# Side-chain swaps in a minibinder against a nitrogen regulatory IIA-like protein

The target was the nitrogen regulatory IIA-like protein of the phosphotransferase system (PTS) from Pasteurellaceae, possibly a single domain of it.

Target sequence: MKLTEFLTPENIRQGVLVSSKKRVLELAGKIIAEAANKSTACADDEGLCPIECFGNLFKREKLGSTGINGIALPHAKFPDSIALAVDKPIAAFIQLEKPIDYEAHDNKEVDLVYAIMIPSSCCEQYKNGLQEIAQRLNDKTLTKQLRSANNAEEIWQLLVYADNQILEQE

Its site combined a helical stretch around Arg60, the loop from Gly64 to Asn69, strand residues such as His75 and Ile118, a polar loop from His105 to Lys108, and a helical face from Cys123 to Gln135. The binder, 68 residues long, met this surface with two helices.

Starting binder: MSRRNKTREQLEEDEREIERLEELIFEIVKKILFADMVIDDEDELERIIEIYEEEIPPLVRRIEAINQ

All structures and effects described here were predicted by computer, and none was measured in a laboratory. Each mutant was built on the baseline, meaning the best design so far, and compared with it. Swaps always refer to the binder.

1. The first mutant combined F26Y and D36L in the first helix. Phe26 had rested on the target's Ile68, Ala134, Gln135 and Asn138, while Asp36 had formed a salt bridge with target Arg60 and a hydrogen bond with target His75. The pair was predicted to make the binder bind far worse and was discarded. Tyr26 gained a hydrogen bond to the target backbone at Ala134 but left Gln135. Leu36 still lay against Arg60 and His75, without the salt bridge or the bond to His75, and binder Leu33 lost its backbone hydrogen bonds to the same residues. Removing a negative charge beside an arginine was a plausible cause, although neither swap was tried alone.

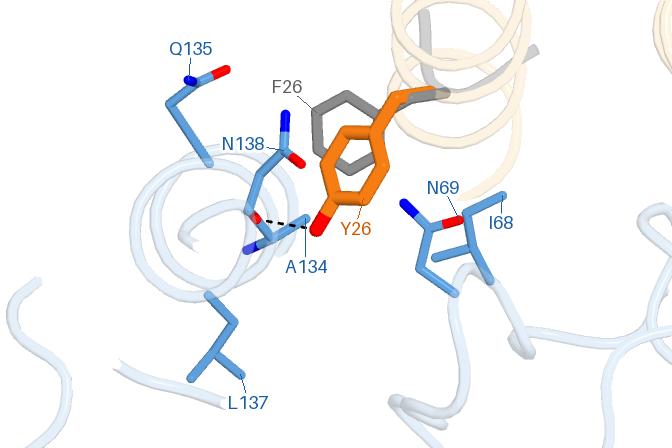
F26Y, with the old side chain in gray, the new one in orange, and target residues including Ile68, Ala134, Gln135 and Asn138 in blue. Throughout, dashed lines are the polar contacts of just the one model drawn; a bond that most other predictions lack is treated as absent in the text.

2. I25R replaced a first-helix isoleucine that had only grazed the target's Ile68 and Asp106. Predicted affinity fell sharply, and the baseline stayed. Arg25 packed against Asp106 but also brought its positive charge close to target Lys108. Repulsion between the like charges probably outweighed any benefit from the nearby aspartate.

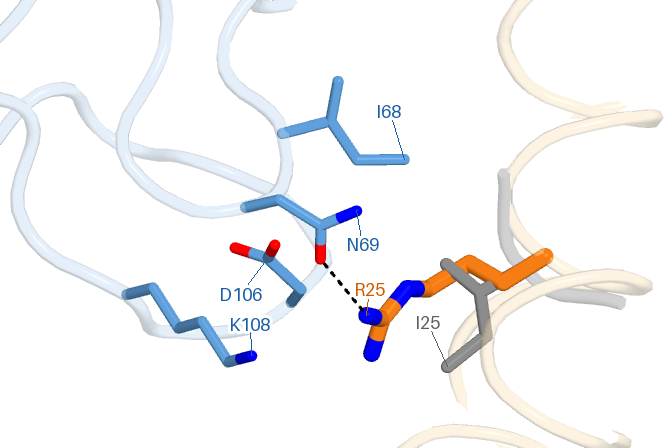
I25R beside target Ile68, Asn69, Asp106 and Lys108.

3. I25R was next paired with F34P, also in the first helix, where Phe34 had packed against the target's His75, Leu130 and Gln131. In the model, interaction was strongly disfavoured, and the mutant was dropped. Arg25 found a hydrogen bond to target Asn69 but remained near Lys108, and Pro34 retained only Gln131. Proline lacks the backbone NH that a helix needs, but because I25R had been so costly alone, any further harm could not be separated out.

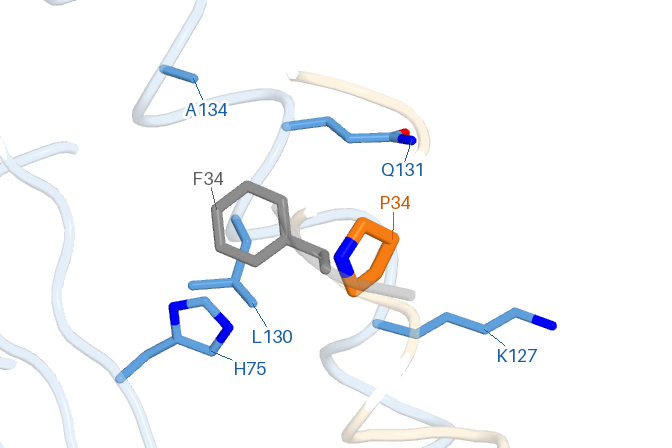
F34P with target His75, Lys127, Leu130 and Gln131.

4. E53Y changed a second-helix glutamate that had lain against target His105 and hydrogen-bonded to it. The swap was predicted to make the binder bind better, and this mutant became the baseline. Tyr53 still packed on His105, but also reached the target's Gly64 and Ser65, hydrogen-bonding to their backbone and to Arg60. Tyrosine probably suited this spot because its flat ring could cover a loop of small residues while its hydroxyl met polar partners. The first helix adjusted too, with Leu33 exchanging target Thr66 for Leu130 and Phe34 gaining target Lys127.

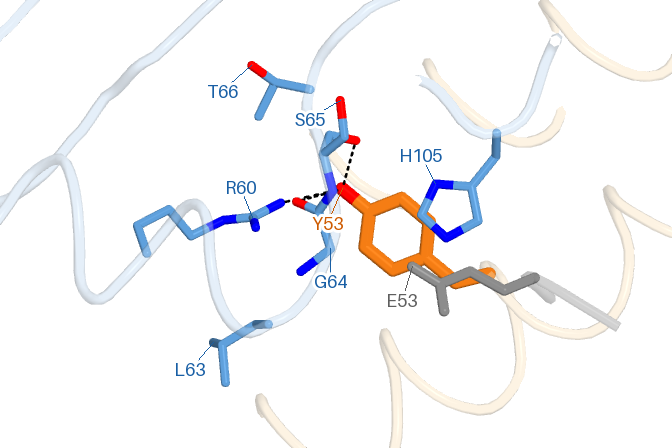
E53Y among target Arg60, Gly64, Ser65 and His105.

5. E22Y and I49F placed an aromatic ring in each helix. Glu22 had made a salt bridge with target Lys108, and Ile49 had leaned on target Leu63. Predicted affinity stayed about the same, so neither swap was kept. Tyr22 traded the salt bridge for packing on the target's Asp106 and Lys108, while Phe49 covered Arg60 as well as Leu63. Added packing at either position may have offset the lost charge pair, as may a new salt bridge between binder Glu19 and target Lys140.

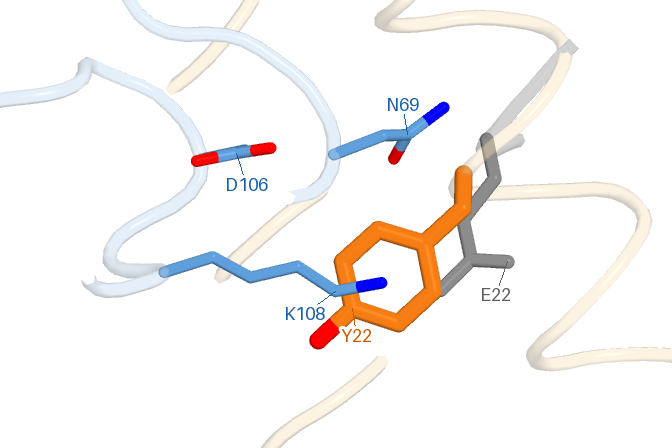
E22Y near target Asn69, Asp106 and Lys108.

6. V38W enlarged a first-helix residue that had touched target Lys127. The modelled interaction was disfavoured, and the baseline held. Trp38 reached target Leu130 as well as Lys127, but the binder's Leu33 lost Leu130, Phe34 lost Lys127, and Lys30 stopped packing on target Gln131. The bulky indole seemed to gain its place at the expense of its neighbours.

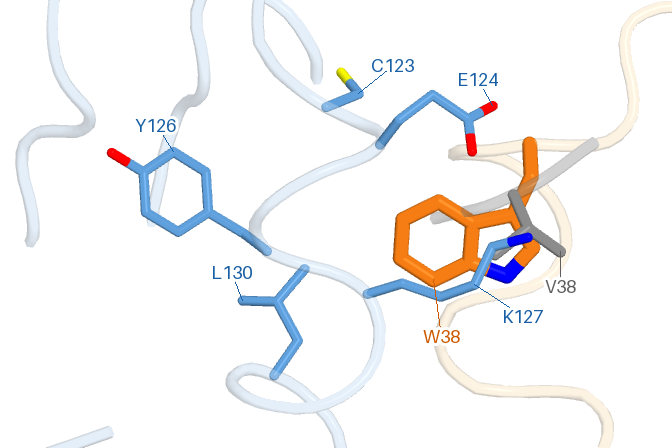
V38W against target Tyr126, Lys127 and Leu130.

7. M37Y altered the adjacent methionine, which had nestled among the target's Ile118, Tyr126, Lys127 and Leu130. It was predicted to make binding far worse and was rejected. Tyr37 kept most of these partners but lost Tyr126, and binder Phe34 again came away from Lys127. The contact changes were modest for so large a penalty. Perhaps this mostly nonpolar patch needed a flexible chain and accommodated a rigid, hydroxyl-tipped ring poorly.

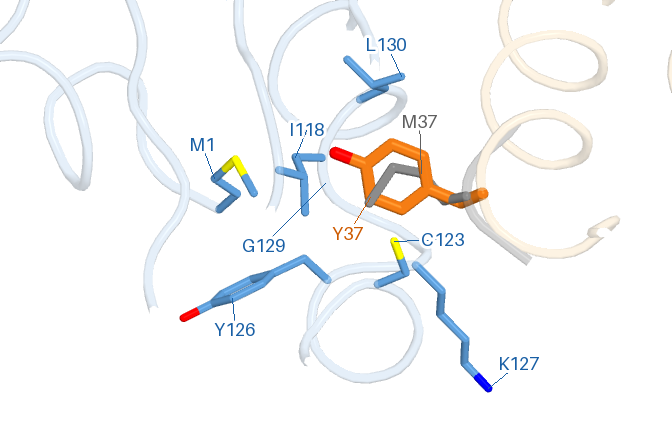
M37Y with target Ile118, Cys123, Tyr126, Lys127 and Leu130.

8. F34Y and I56V were both conservative swaps. Phe34 had packed on the target's Lys127 and Gln131, and Ile56, in the second helix, on target His105. Predicted affinity was essentially unchanged, and the pair was set aside. Both new residues kept the same partners, although binder Tyr53 lost its hydrogen bond to the backbone of target Gly64. Each swap may have been harmless, or small opposing effects may have cancelled.

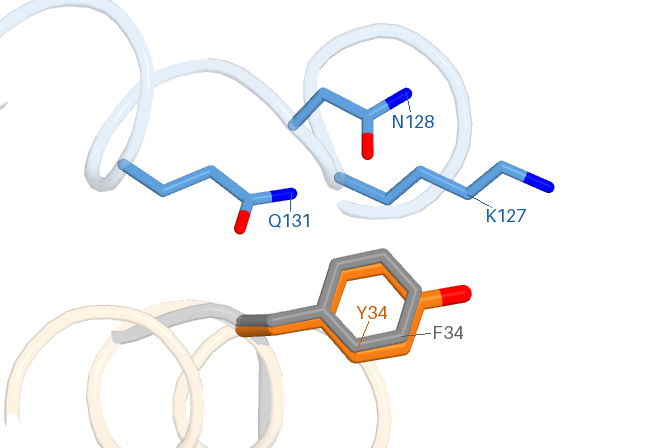
F34Y beside target Lys127, Asn128 and Gln131.

9. E22L and I32V both lay in the first helix, where Glu22 had paired with target Lys108 and Ile32 had only brushed target Arg60. Under this mutant, interaction was expected to be disfavoured, and it was not carried forward. Leu22 hardly reached Lys108, and Val32 remained marginal. Unlike the earlier tyrosine, leucine offered little packing in exchange for the salt bridge. That was a likely cause, though Val32 could also have contributed.

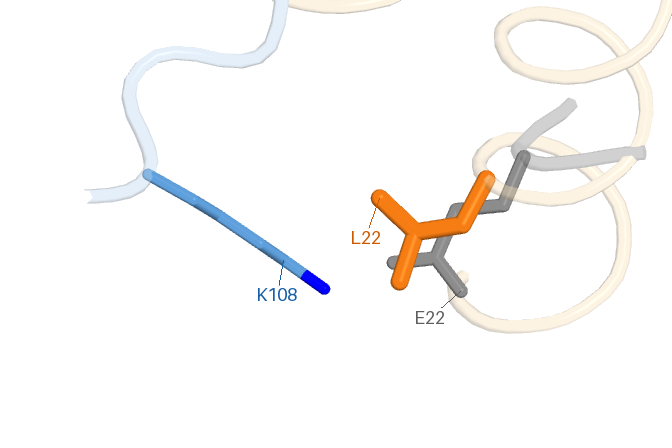
E22L facing target Lys108.

10. E22N changed the same salt-bridging glutamate on its own, to a shorter, neutral amide. The binder was predicted to bind worse, so Glu22 stayed. Asn22 still hydrogen-bonded to target Lys108, but elsewhere binder Met37 lost target Tyr126 and binder Tyr53 lost its bond to target Gly64. The result suggested that a neutral hydrogen bond was a poor substitute for the charge pair.

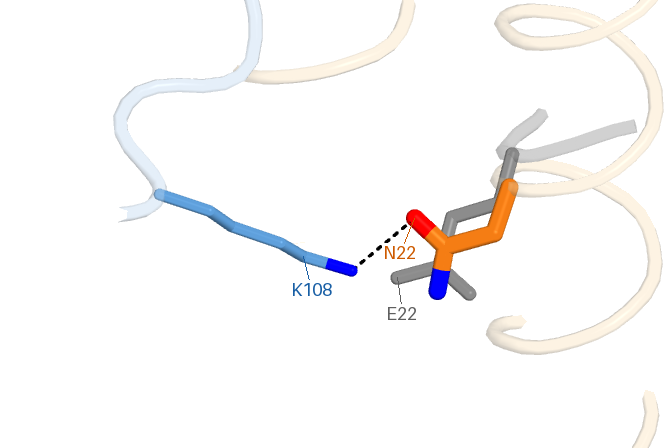
E22N next to target Lys108.

11. R4S was combined with F34Y. Arg4, in a loop near the binder's N terminus, had made no lasting contact with the target, while Phe34 had rested on the target's Lys127 and Gln131. Predicted affinity went up, and both swaps entered the baseline. Ser4 also stayed clear of the target, and Tyr34 kept the same partners, so the contacts did not explain the gain. A hydroxyl might suit these polar neighbours, or shedding a positive charge might help near a lysine-rich site. Since F34Y had brought no gain alongside I56V and neither swap was tried alone, the credit belonged to the pair.

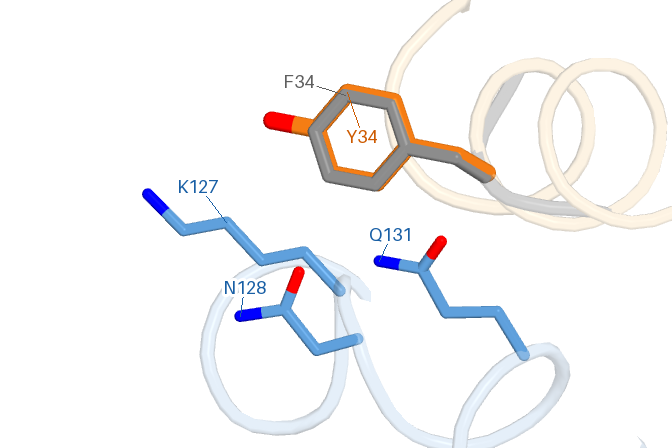
F34Y with target Lys127, Asn128 and Gln131.

12. E22I and E64N removed a glutamate from each helix. Glu22 had formed its salt bridge with target Lys108, and Glu64 had hydrogen-bonded to target Asn107. The computed interaction was disfavoured, leaving the baseline in place. Neither new residue held a steady contact with the target. The decline fitted the earlier results for leucine and asparagine at position 22, but this mutant alone could not apportion it.

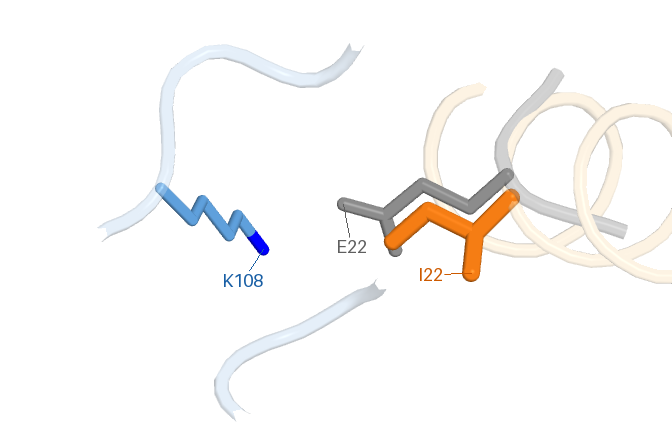
E22I opposite target Lys108.

13. K6M, in the N-terminal loop, came with I51A, in the second helix. Neither original residue had touched the target consistently. The swaps were predicted to make no real difference to binding and were not kept. Met6 and Ala51 likewise made no stable contact, which probably explained why the interface tolerated them.

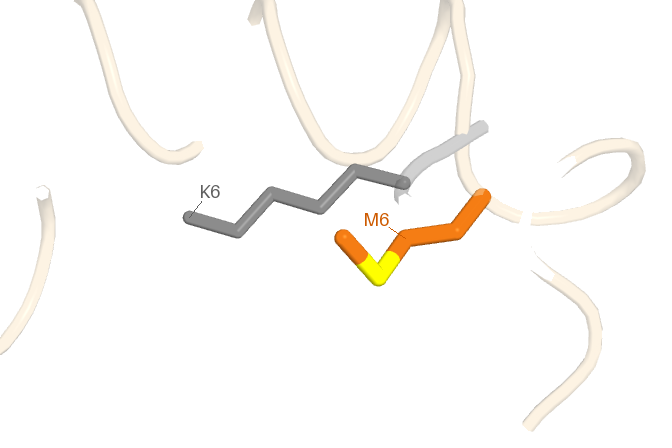
K6M, shown with the old binder laid onto the new pose and no target residue close enough to be drawn.

14. L33I and Y53F changed one residue in each helix. Leu33 had packed on the target's Leu130 and Gln131, while Tyr53 had covered target Gly64, Ser65 and His105 and hydrogen-bonded to Arg60 and the loop backbone. Predicted affinity went down, and the mutant was discarded. Ile33 kept its partners, though binder Met37 lost Leu130. Phe53 preserved the ring packing but none of the hydrogen bonds. This pointed to the tyrosine hydroxyl as valuable, although the differently branched Ile33 may have shared in the loss.

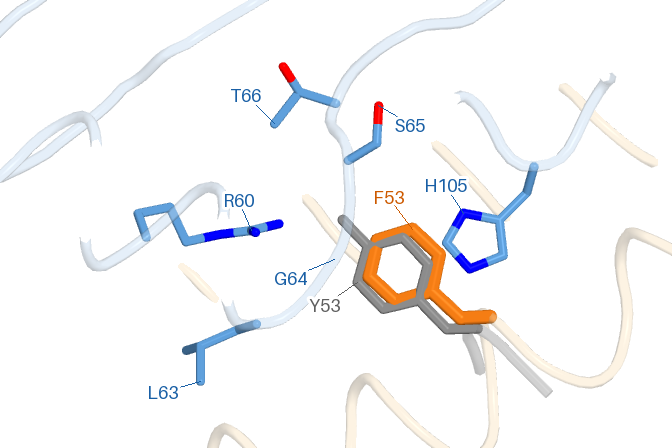
Y53F among target Arg60, Gly64, Ser65 and His105.

15. E64N was then tried alone, replacing the glutamate that had bonded to target Asn107 from late in the second helix. The modelled interaction was largely unaffected, and the baseline remained. Asn64 made no steady contact, so this peripheral hydrogen bond appeared dispensable. By inference, E22I had been the main liability in mutant 12.

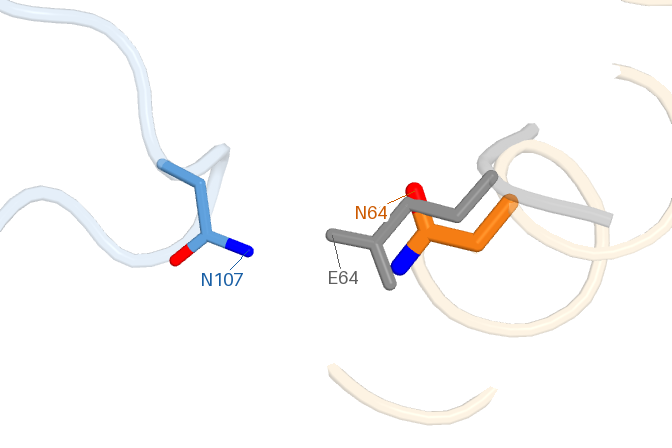
E64N near target Asn107.

16. K30L replaced a first-helix lysine that had packed on target Gln131 and hydrogen-bonded to target Gln135. The binder was expected to bind about as well as before, and the swap was not adopted. Leu30 packed against both glutamines and made a backbone hydrogen bond with Gln131. These contacts apparently made up for the lost bond, suggesting that a positive charge was not essential here.

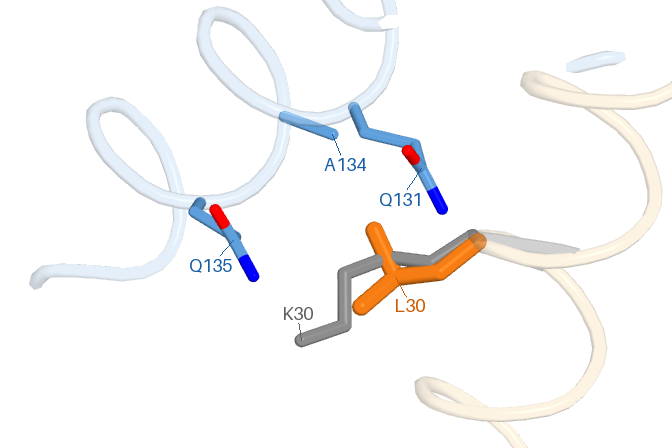
K30L against target Gln131, Ala134 and Gln135.

17. E64T put a small hydroxyl-bearing residue in place of the glutamate bonded to target Asn107. Predicted affinity held roughly level, and Glu64 was retained. Like asparagine, threonine made no lasting contact, again implying that this bond contributed little.

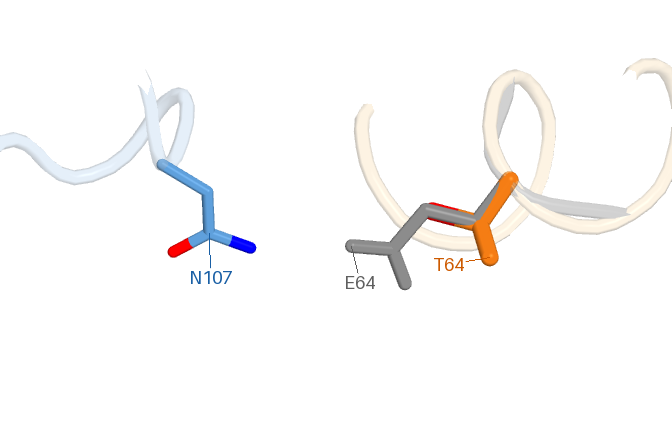
E64T beside target Asn107.

18. V29F enlarged a first-helix valine that had rested on target Ile68. Interaction was predicted to be about the same, so the baseline stood. Phe29 spread across the target's Thr66, Ile68 and Leu73. There seemed to be room for a ring, but the contacts did not reveal why the wider packing brought no gain.

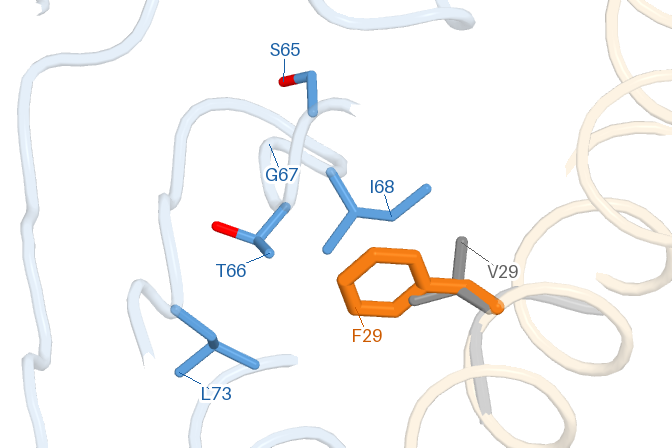
V29F with target Thr66, Ile68 and Leu73.

The best design overall was mutant 11, carrying R4S, F34Y and E53Y. It was predicted to bind far better than the starting binder, and its interface was modelled with confidence.

Final binder: MSRSNKTREQLEEDEREIERLEELIFEIVKKILYADMVIDDEDELERIIEIYYEEIPPLVRRIEAINQ

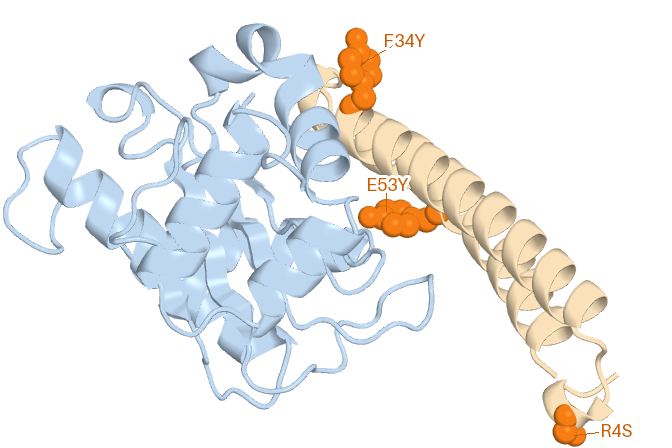
The whole final complex, with the target in pale blue, the binder in pale orange, and side chains that differ from the start as orange spheres.

For this target, the predictions favoured a largely nonpolar face on the binder's first helix, supported by well-placed acids. Flexible Met37 fitted against the target's Ile118, Tyr126 and Leu130, with small Val38 beside it. Binder Phe26, Leu33 and an aromatic ring at position 34 covered the target helix from Lys127 onward. Binder Glu22 paired with target Lys108, and binder Asp36 with target Arg60 and His75, although the evidence for Asp36 came from a double swap. On the second helix, the predictions favoured tyrosine at position 53, with its ring on the target's Gly64, Ser65 and His105 and its hydroxyl available for hydrogen bonds. Binder positions 29, 30 and 64 tolerated the alternatives tried without benefiting from them.

The predictions argued against arginine at binder position 25, close to target Lys108, and against tyrosine at 37 or tryptophan at 38. They also disfavoured giving up the charge at 22 without compensating contacts, and offered no support for proline within the first helix.